The most distinctive residue of this site was a cysteine at the head of a short loop rich in glycine, with a serine close by. The target, a sulfurtransferase from Cysteiniphilum, presented this loop beside a hydrophobic helical surface. All structures were computed, and the effects on binding were likewise judged by a model rather than measured.

Target sequence: MVGLPQWLNDKLPTTISYITATTEYFTATLTNGCFCDKEHILNNLDSKSAIVFDARSPARFSAQEPEARDNLNSGHIPQSINMHYASVLDQGCFKSKETLAAMFATYAPNLQQPLIFTCGSGVTACILAAAAKIVGYRNISVYDGSWSEWGNKKLQLPFCQQNHILCDASPK

Starting minibinder, 69 residues: GVSPEFREIILAAIAAMGRKFGRKNKKMYEEIIEKVAELLEKSDDYTDEEVAEKVEEIVERVIEKYKNN

Predicted starting complex, target first:
Amino acid sequence: MVGLPQWLNDKLPTTISYITATTEYFTATLTNGCFCDKEHILNNLDSKSAIVFDARSPARFSAQEPEARDNLNSGHIPQSINMHYASVLDQGCFKSKETLAAMFATYAPNLQQPLIFTCGSGVTACILAAAAKIVGYRNISVYDGSWSEWGNKKLQLPFCQQNHILCDASPK
Amino acid sequence: GVSPEFREIILAAIAAMGRKFGRKNKKMYEEIIEKVAELLEKSDDYTDEEVAEKVEEIVERVIEKYKNN
């Protein structure tokens, strides 16, 4: 029971460290993390208690690239911030904790700030959530409906199309 | 080709979402895993970013399939 796993003996310690840390943070997110629904996002538009990050490309976020499916609006959840999932990675590995902390601190300098992550389907939102967990944010959730739900034209939810503009899409 | 590290990140993210799907959507989750596995086996010609885009598309399309009657 004492020896190192065989793959550890065959691999560089640095590579092993990144893979192990990544797996542990995703497992912790899975086990103890929260998923939220569209009603939580709707309530947040009014309360503004959480910062919403969108992991999709800037082109999809700003509607410069229209959604391929006809049933989806193009754009983003109002007040959300675009942080493309690739920006937290370097050649498939998470960037350093120090680099990630600087990226998030621009928007959320307090680690107690609630953060919500969204994307197209929830998958790349989980990547951003893991990056926030590495940094040490204490209140992290994923909106797993993401744009596939929020953008659904039948739901008539508010949305924005302007790049980097906070918009309140609520005049009735 | 897809780096081994990114492959692991993608699979972990899908596993995270699989916990949310639960038993009610077991068939949907199995279809997502099958299609992503097929993509990853044939990913020699794709970059990490291209694989992530295709994975998101697979998940979006399968979820839409199981929400429509």

The binder laid helix 1 across target F26 and V123, and helix 3 against the loop following target C119. Each trial was built on and compared with the baseline, the best design up to that point.

## Trial 1: position 49

Changing E to R at position 49 was predicted to destabilize the complex severely. The glutamate, in helix 3, had only grazed target H84 and Y85. With arginine the binder could not be placed reliably, and such slight original contacts did not explain so large an effect.

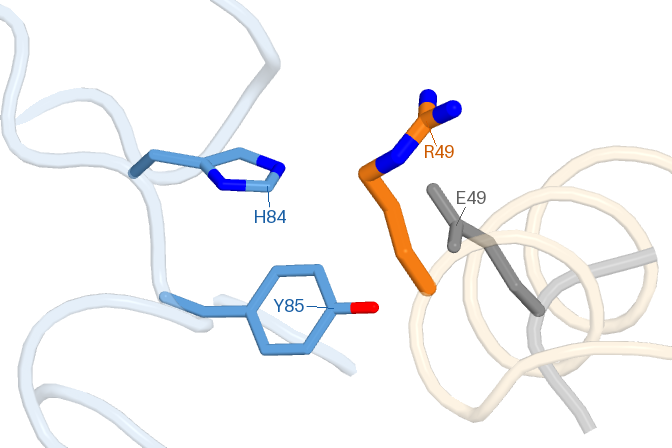
E to R at position 49 near target H84 and Y85, with the old side chain in gray, the new one in orange and target residues in blue. The close-ups each come from a single predicted structure, whose polar contacts are dashed; some don't hold up in repeat predictions, and the text doesn't count them.

## Trial 2: position 56

With E to Q at position 56, predicted binding was much weaker. The helix 3 glutamate had hydrogen-bonded to target S121 and T124, including their backbone. The glutamine variant had no dependable docked position. Glutamine is similar in size but neutral, which suggested that the loop favored a charged carboxylate to accept its hydrogen bonds.

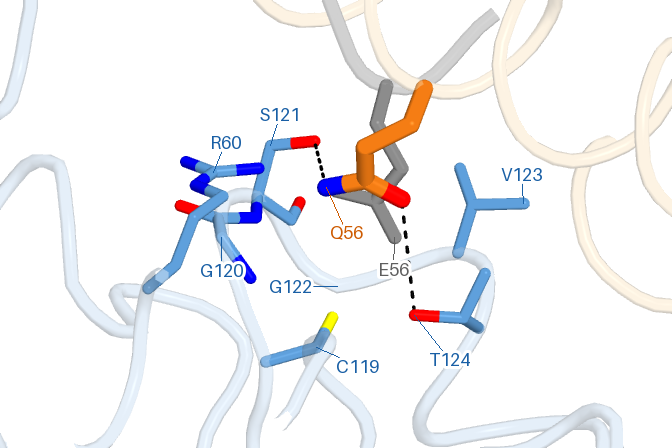
E to Q at position 56, with target R60 and the loop from C119 to T124.

## Trial 3: position 16

A to M at position 16 was predicted to be harmless, though no help. The alanine in helix 1 had rested on target L30, and methionine reached target F26 and F35 as well. Elsewhere, binder E8 lost its hydrogen bond to target T23, possibly offsetting the extra hydrophobic contact. The baseline kept alanine.

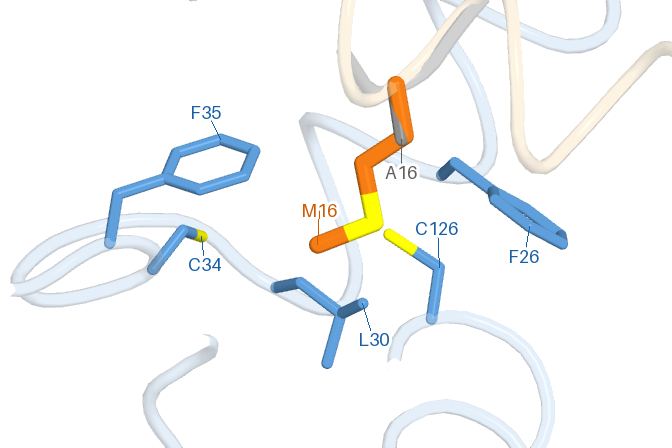
A to M at position 16 near target F26, L30 and F35, with the old binder laid onto the new pose.

## Trial 4: positions 10 and 56

Predicted affinity fell when I to V at position 10 was combined with E to D at position 56. Binder I10, in helix 1, had brushed target V123 and I127, while valine made no consistent contact. Aspartate kept the charge at 56 but lost the hydrogen bonds to target S121 and T124, probably because it was too short. Binder E57 also came near the like-charged target E65, and binder E8 lost its bond to target T23. The aspartate was the likelier cause, although the mutations were not separated.

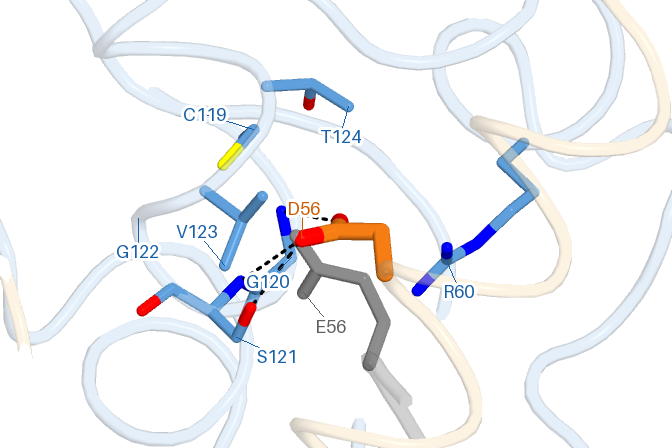
E to D at position 56 beside target R60 and the loop containing S121 and T124.

## Trial 5: position 20

The mutation K to S at position 20 was expected to enhance affinity. The helix 1 lysine had lain against target F35 and formed a salt bridge with target D144. Serine kept contact with both, with a hydrogen bond replacing the salt bridge, and binder M17 now reached D144 too. A small polar side chain may have let the helix settle closer. S20 entered the baseline.

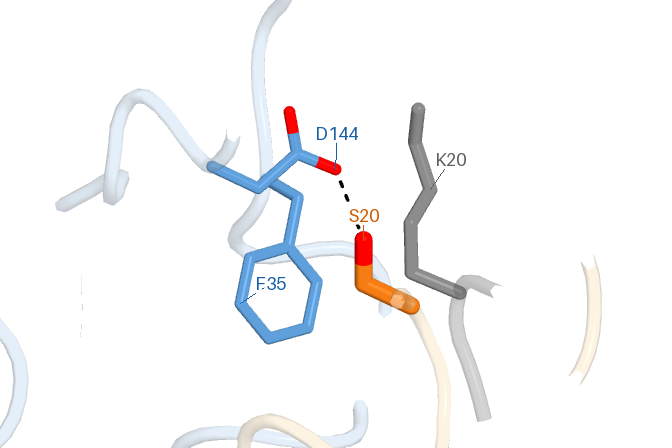
K to S at position 20, with target F35 and D144.

## Trial 6: position 21

F to W at position 21 was predicted to stabilize the complex. Phenylalanine, in helix 1, had only skimmed target S121 and D144, whereas tryptophan rested against target V123. The larger ring plausibly covered more of this hydrophobic side chain. W21 was carried forward alongside S20.

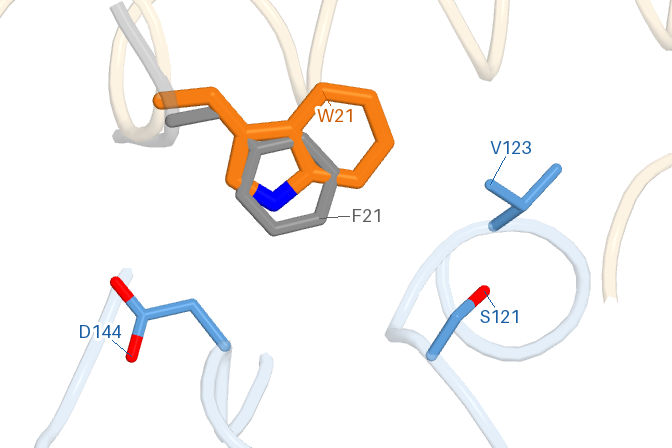
F to W at position 21 among target S121, V123 and D144.

## Trial 7: position 7

Predicted binding was essentially unchanged by R to E at position 7. Neither side chain at this helix 1 position kept a lasting contact with the target, which probably explained why reversing the charge mattered so little. Binder I9 picked up a contact with target F26, but the baseline retained arginine.

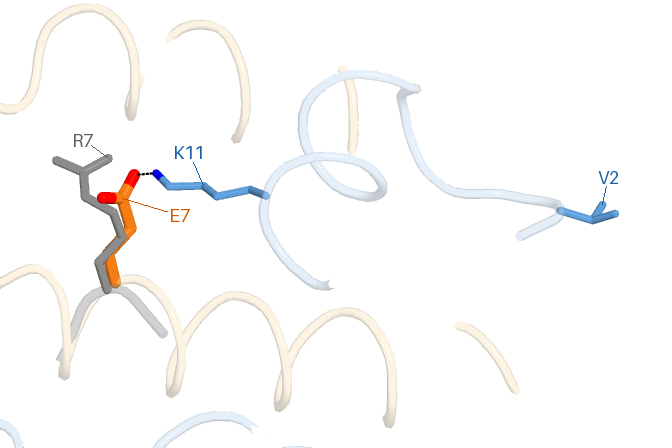
R to E at position 7, shown with target V2 and K11.

## Trial 8: position 49

E to K at position 49 was expected to reduce affinity. Glutamate had lightly touched target H84, Y85 and A86, and lysine brushed only H84 and Y85. The binder shifted on the target, and its W21 came away from target V123. This edge position thus seemed to influence how the whole binder sat, though the local contacts did not show how.

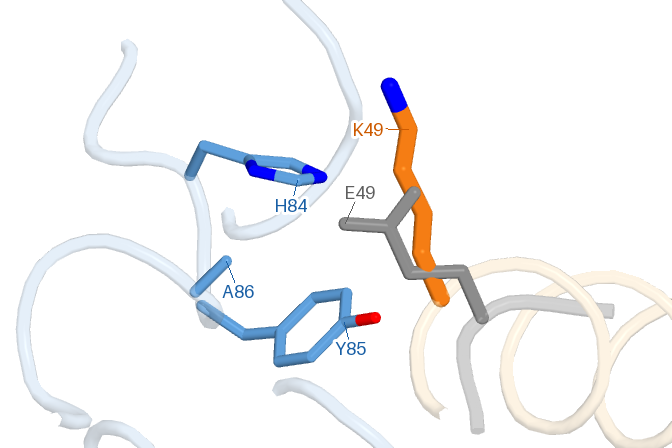
E to K at position 49 next to target H84, Y85 and A86.

## Trial 9: positions 14 and 56

Together, I to M at position 14 and E to N at position 56 were predicted to be very harmful. In helix 1, methionine lay against target V123 just as isoleucine had. Asparagine hydrogen-bonded to target S121 but gave up the glutamate's hold on target T124 and its backbone. The methionine's share was unknown, but the result fitted a need for both length and negative charge at 56.

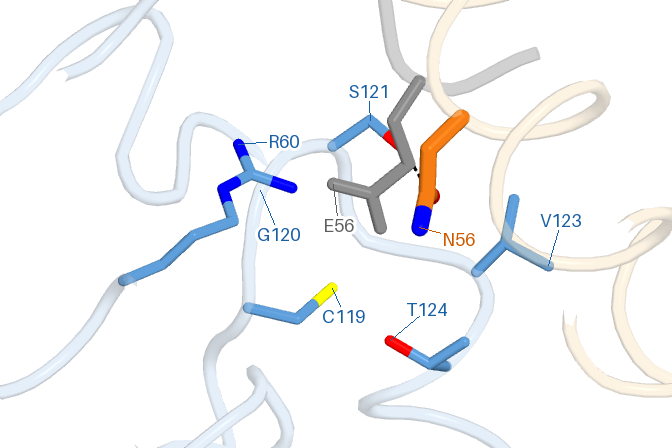
E to N at position 56, with target S121, T124 and their neighbors.

## Trial 10: position 49

Predicted binding was weaker with E to F at position 49. The ring leaned on target A86, replacing the glutamate's faint contacts with target H84, Y85 and A86. Since a neutral aromatic residue had now joined arginine and lysine in lowering predicted affinity, added positive charge could not be the whole explanation. Loss of the glutamate itself may have mattered.

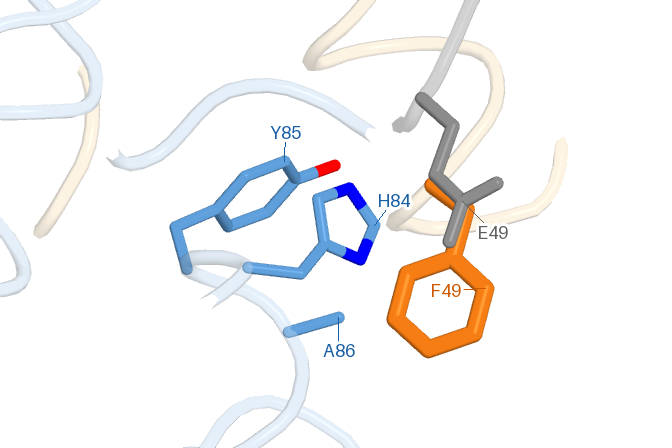
E to F at position 49 beside target H84, Y85 and A86.

## Trial 11: positions 6 and 64

The pairing of F to T at position 6 with E to D at position 64 was predicted to destabilize the complex. Binder F6, early in helix 1, had nestled against target Y85 and L89, while threonine merely grazed target G92. In helix 3, aspartate still touched target R69 but exchanged that salt bridge for a hydrogen bond to target N71. Binder W21 also left target V123, and binder E56 moved its packing from target T124 to G120. Either shortened side chain could have been responsible.

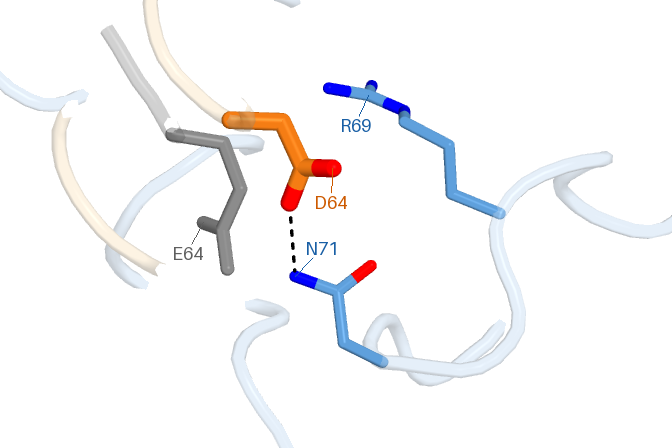
E to D at position 64, with target R69 and N71.

## Trial 12: positions 6 and 17

Predicted affinity fell sharply with F to L at position 6 and M to Q at position 17. Leucine lost the ring's contact with target Y85 and only brushed target L89 and G92. Binder M17, in helix 1, had fitted among target F35, G122, V123, C126 and D144. Glutamine hydrogen-bonded to the backbone of target S121 and D144 but withdrew from F35, V123 and C126, and binder W21 lost V123 too. The new polar bonds apparently could not repay the hydrophobic contact lost across both positions.

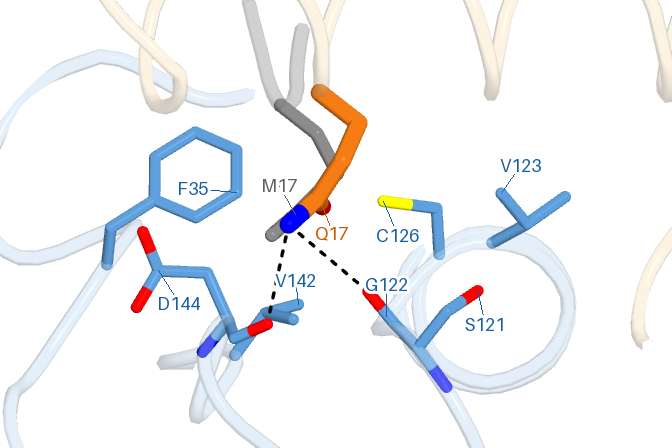
M to Q at position 17 among target F35, S121, G122, V123, C126 and D144.

## Trial 13: position 60

E to S at position 60 left predicted affinity about level. The helix 3 glutamate had touched target G120 and formed a salt bridge with target R60, but also sat near the like-charged target E67. Serine shed both the attraction and the repulsion, only skimming target R69, S121 and S148. Elsewhere, binder W21 traded target V123 for a hydrogen bond to target D144, which binder M17 no longer contacted and S20 no longer bonded. Binder V55 reached target V123, and binder K67 paired with target E149. Gains and losses seemed to cancel, and glutamate stayed.

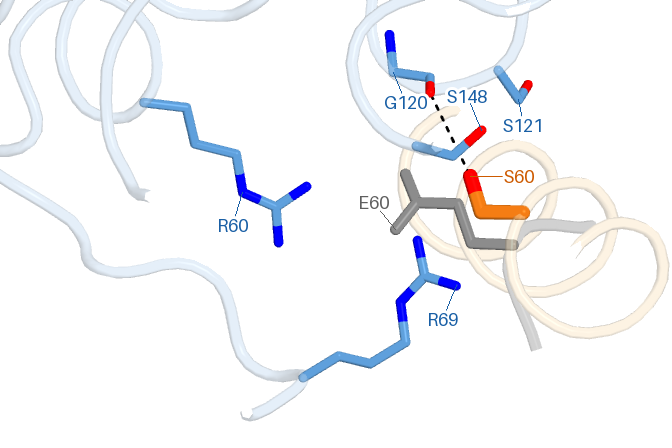
S in place of E at position 60, with target R60, R69, G120, S121 and S148.

## Trial 14: position 10

I to M at position 10 was predicted to be neutral. Isoleucine had rested on target V123, while methionine made only glancing contact with V123 and I127. Binder E56 and E60 also eased away from target T124 and G120, respectively. The close fit of isoleucine appeared dispensable, but the baseline was left as it was.

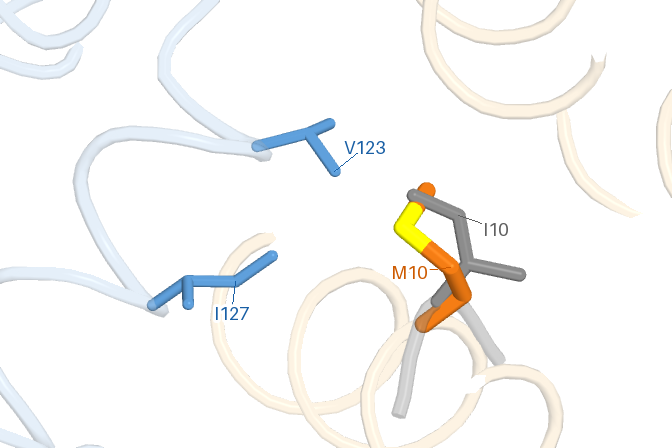
I to M at position 10 near target V123 and I127.

## Trial 15: position 64

The mutation E to K at position 64 was expected to reduce affinity greatly. It replaced the salt bridge to target R69 with a positive charge close to that arginine. Binder V55 gained contact with target V123, but W21 lost it, M17 left target D144, and S20 lost its hydrogen bond there. Similar distant changes had been tolerated in trial 13, so the charge reversal was the likelier cause.

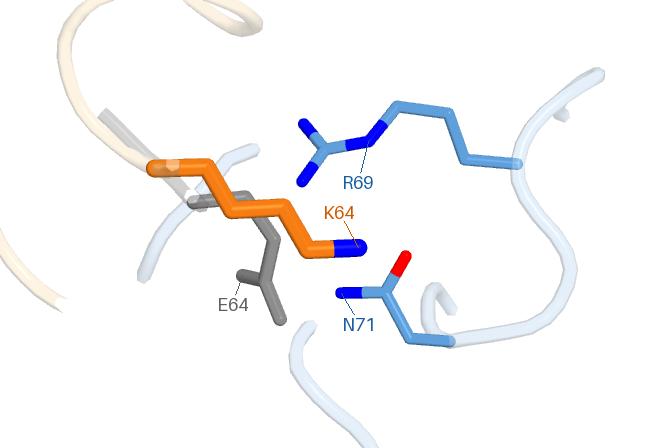
E to K at position 64 beside target R69 and N71.

## Trial 16: positions 13 and 49

With A to M at position 13 and E to F at position 49, predicted binding was far weaker. Binder A13, in helix 1, had sat against target F26 and V123, and E49 had grazed target H84, Y85 and A86. The model found no convincing placement for this variant. Because F49 alone had carried a smaller predicted penalty, methionine probably added to it by crowding a space suited to alanine.

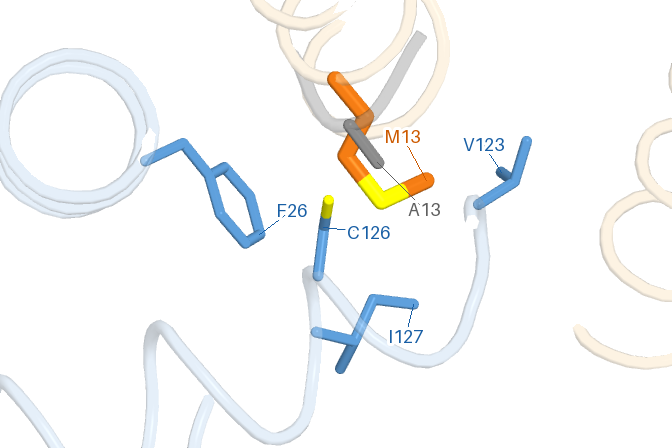
A to M at position 13 among target F26, V123, C126 and I127.

## Trial 17: positions 12 and 19

Predicted affinity rose with A to W at position 12 and R to T at position 19, both in helix 1. Alanine had touched target F26, whereas tryptophan spread across target M1, F26, C126 and A130. Arginine had made no lasting contact, while threonine settled against F26. The binder shifted, bringing its L11, I14 and A15 onto target Y18, I19 and T22, respectively. Broader hydrophobic burial was a plausible reason, though neither mutation was tested alone. Both were kept.

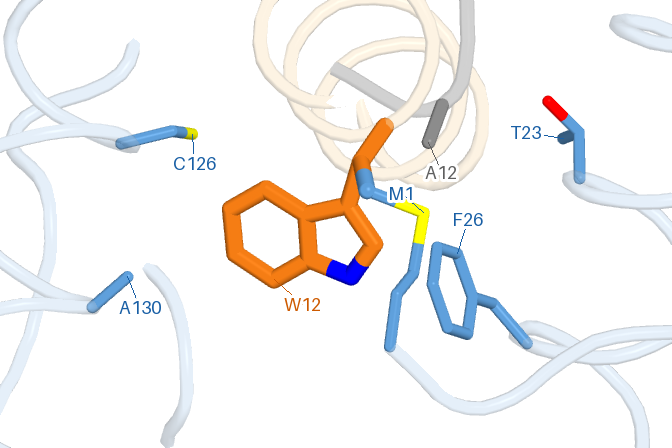
A to W at position 12, with target M1, T23, F26, C126 and A130.

## The resulting design and the target's preferences

The best design overall came from trial 17 and carried W12, T19, S20 and W21. Its interface was modelled with confidence, and its predicted binding was far stronger than that of the starting design.

Final sequence: GVSPEFREIILWAIAAMGTSWGRKNKKMYEEIIEKVAELLEKSDDYTDEEVAEKVEEIVERVIEKYKNN

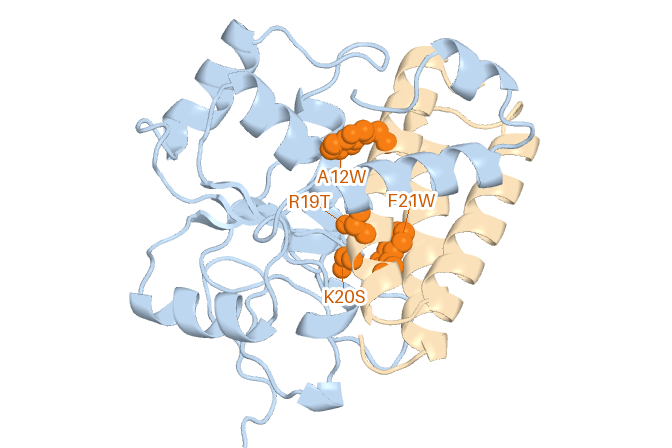
The whole final complex, with the target in pale blue, the binder in pale orange and side chains that differ from the start as orange spheres.

On helix 1, the predictions favored broad hydrophobic contact: tryptophan at 21 against target V123 and, as a pair, tryptophan at 12 and threonine at 19 around target F26. Beside target D144, a small hydrogen-bonding serine at 20 was preferred to lysine. Combined mutations gave less direct support for keeping phenylalanine at 6 against target Y85 and L89, methionine at 17 between target F35 and V123, and a small residue at 13.

On helix 3, they favored glutamate at 56 for the target's S121 and T124 loop, at 64 for target R69, and, for less clear reasons, at 49. The changes to avoid were neutral or shorter residues at 56, positive charge at 64, and basic or aromatic residues at 49. Positions 7, 10, 16 and 60 each tolerated a substitution without predicted gain.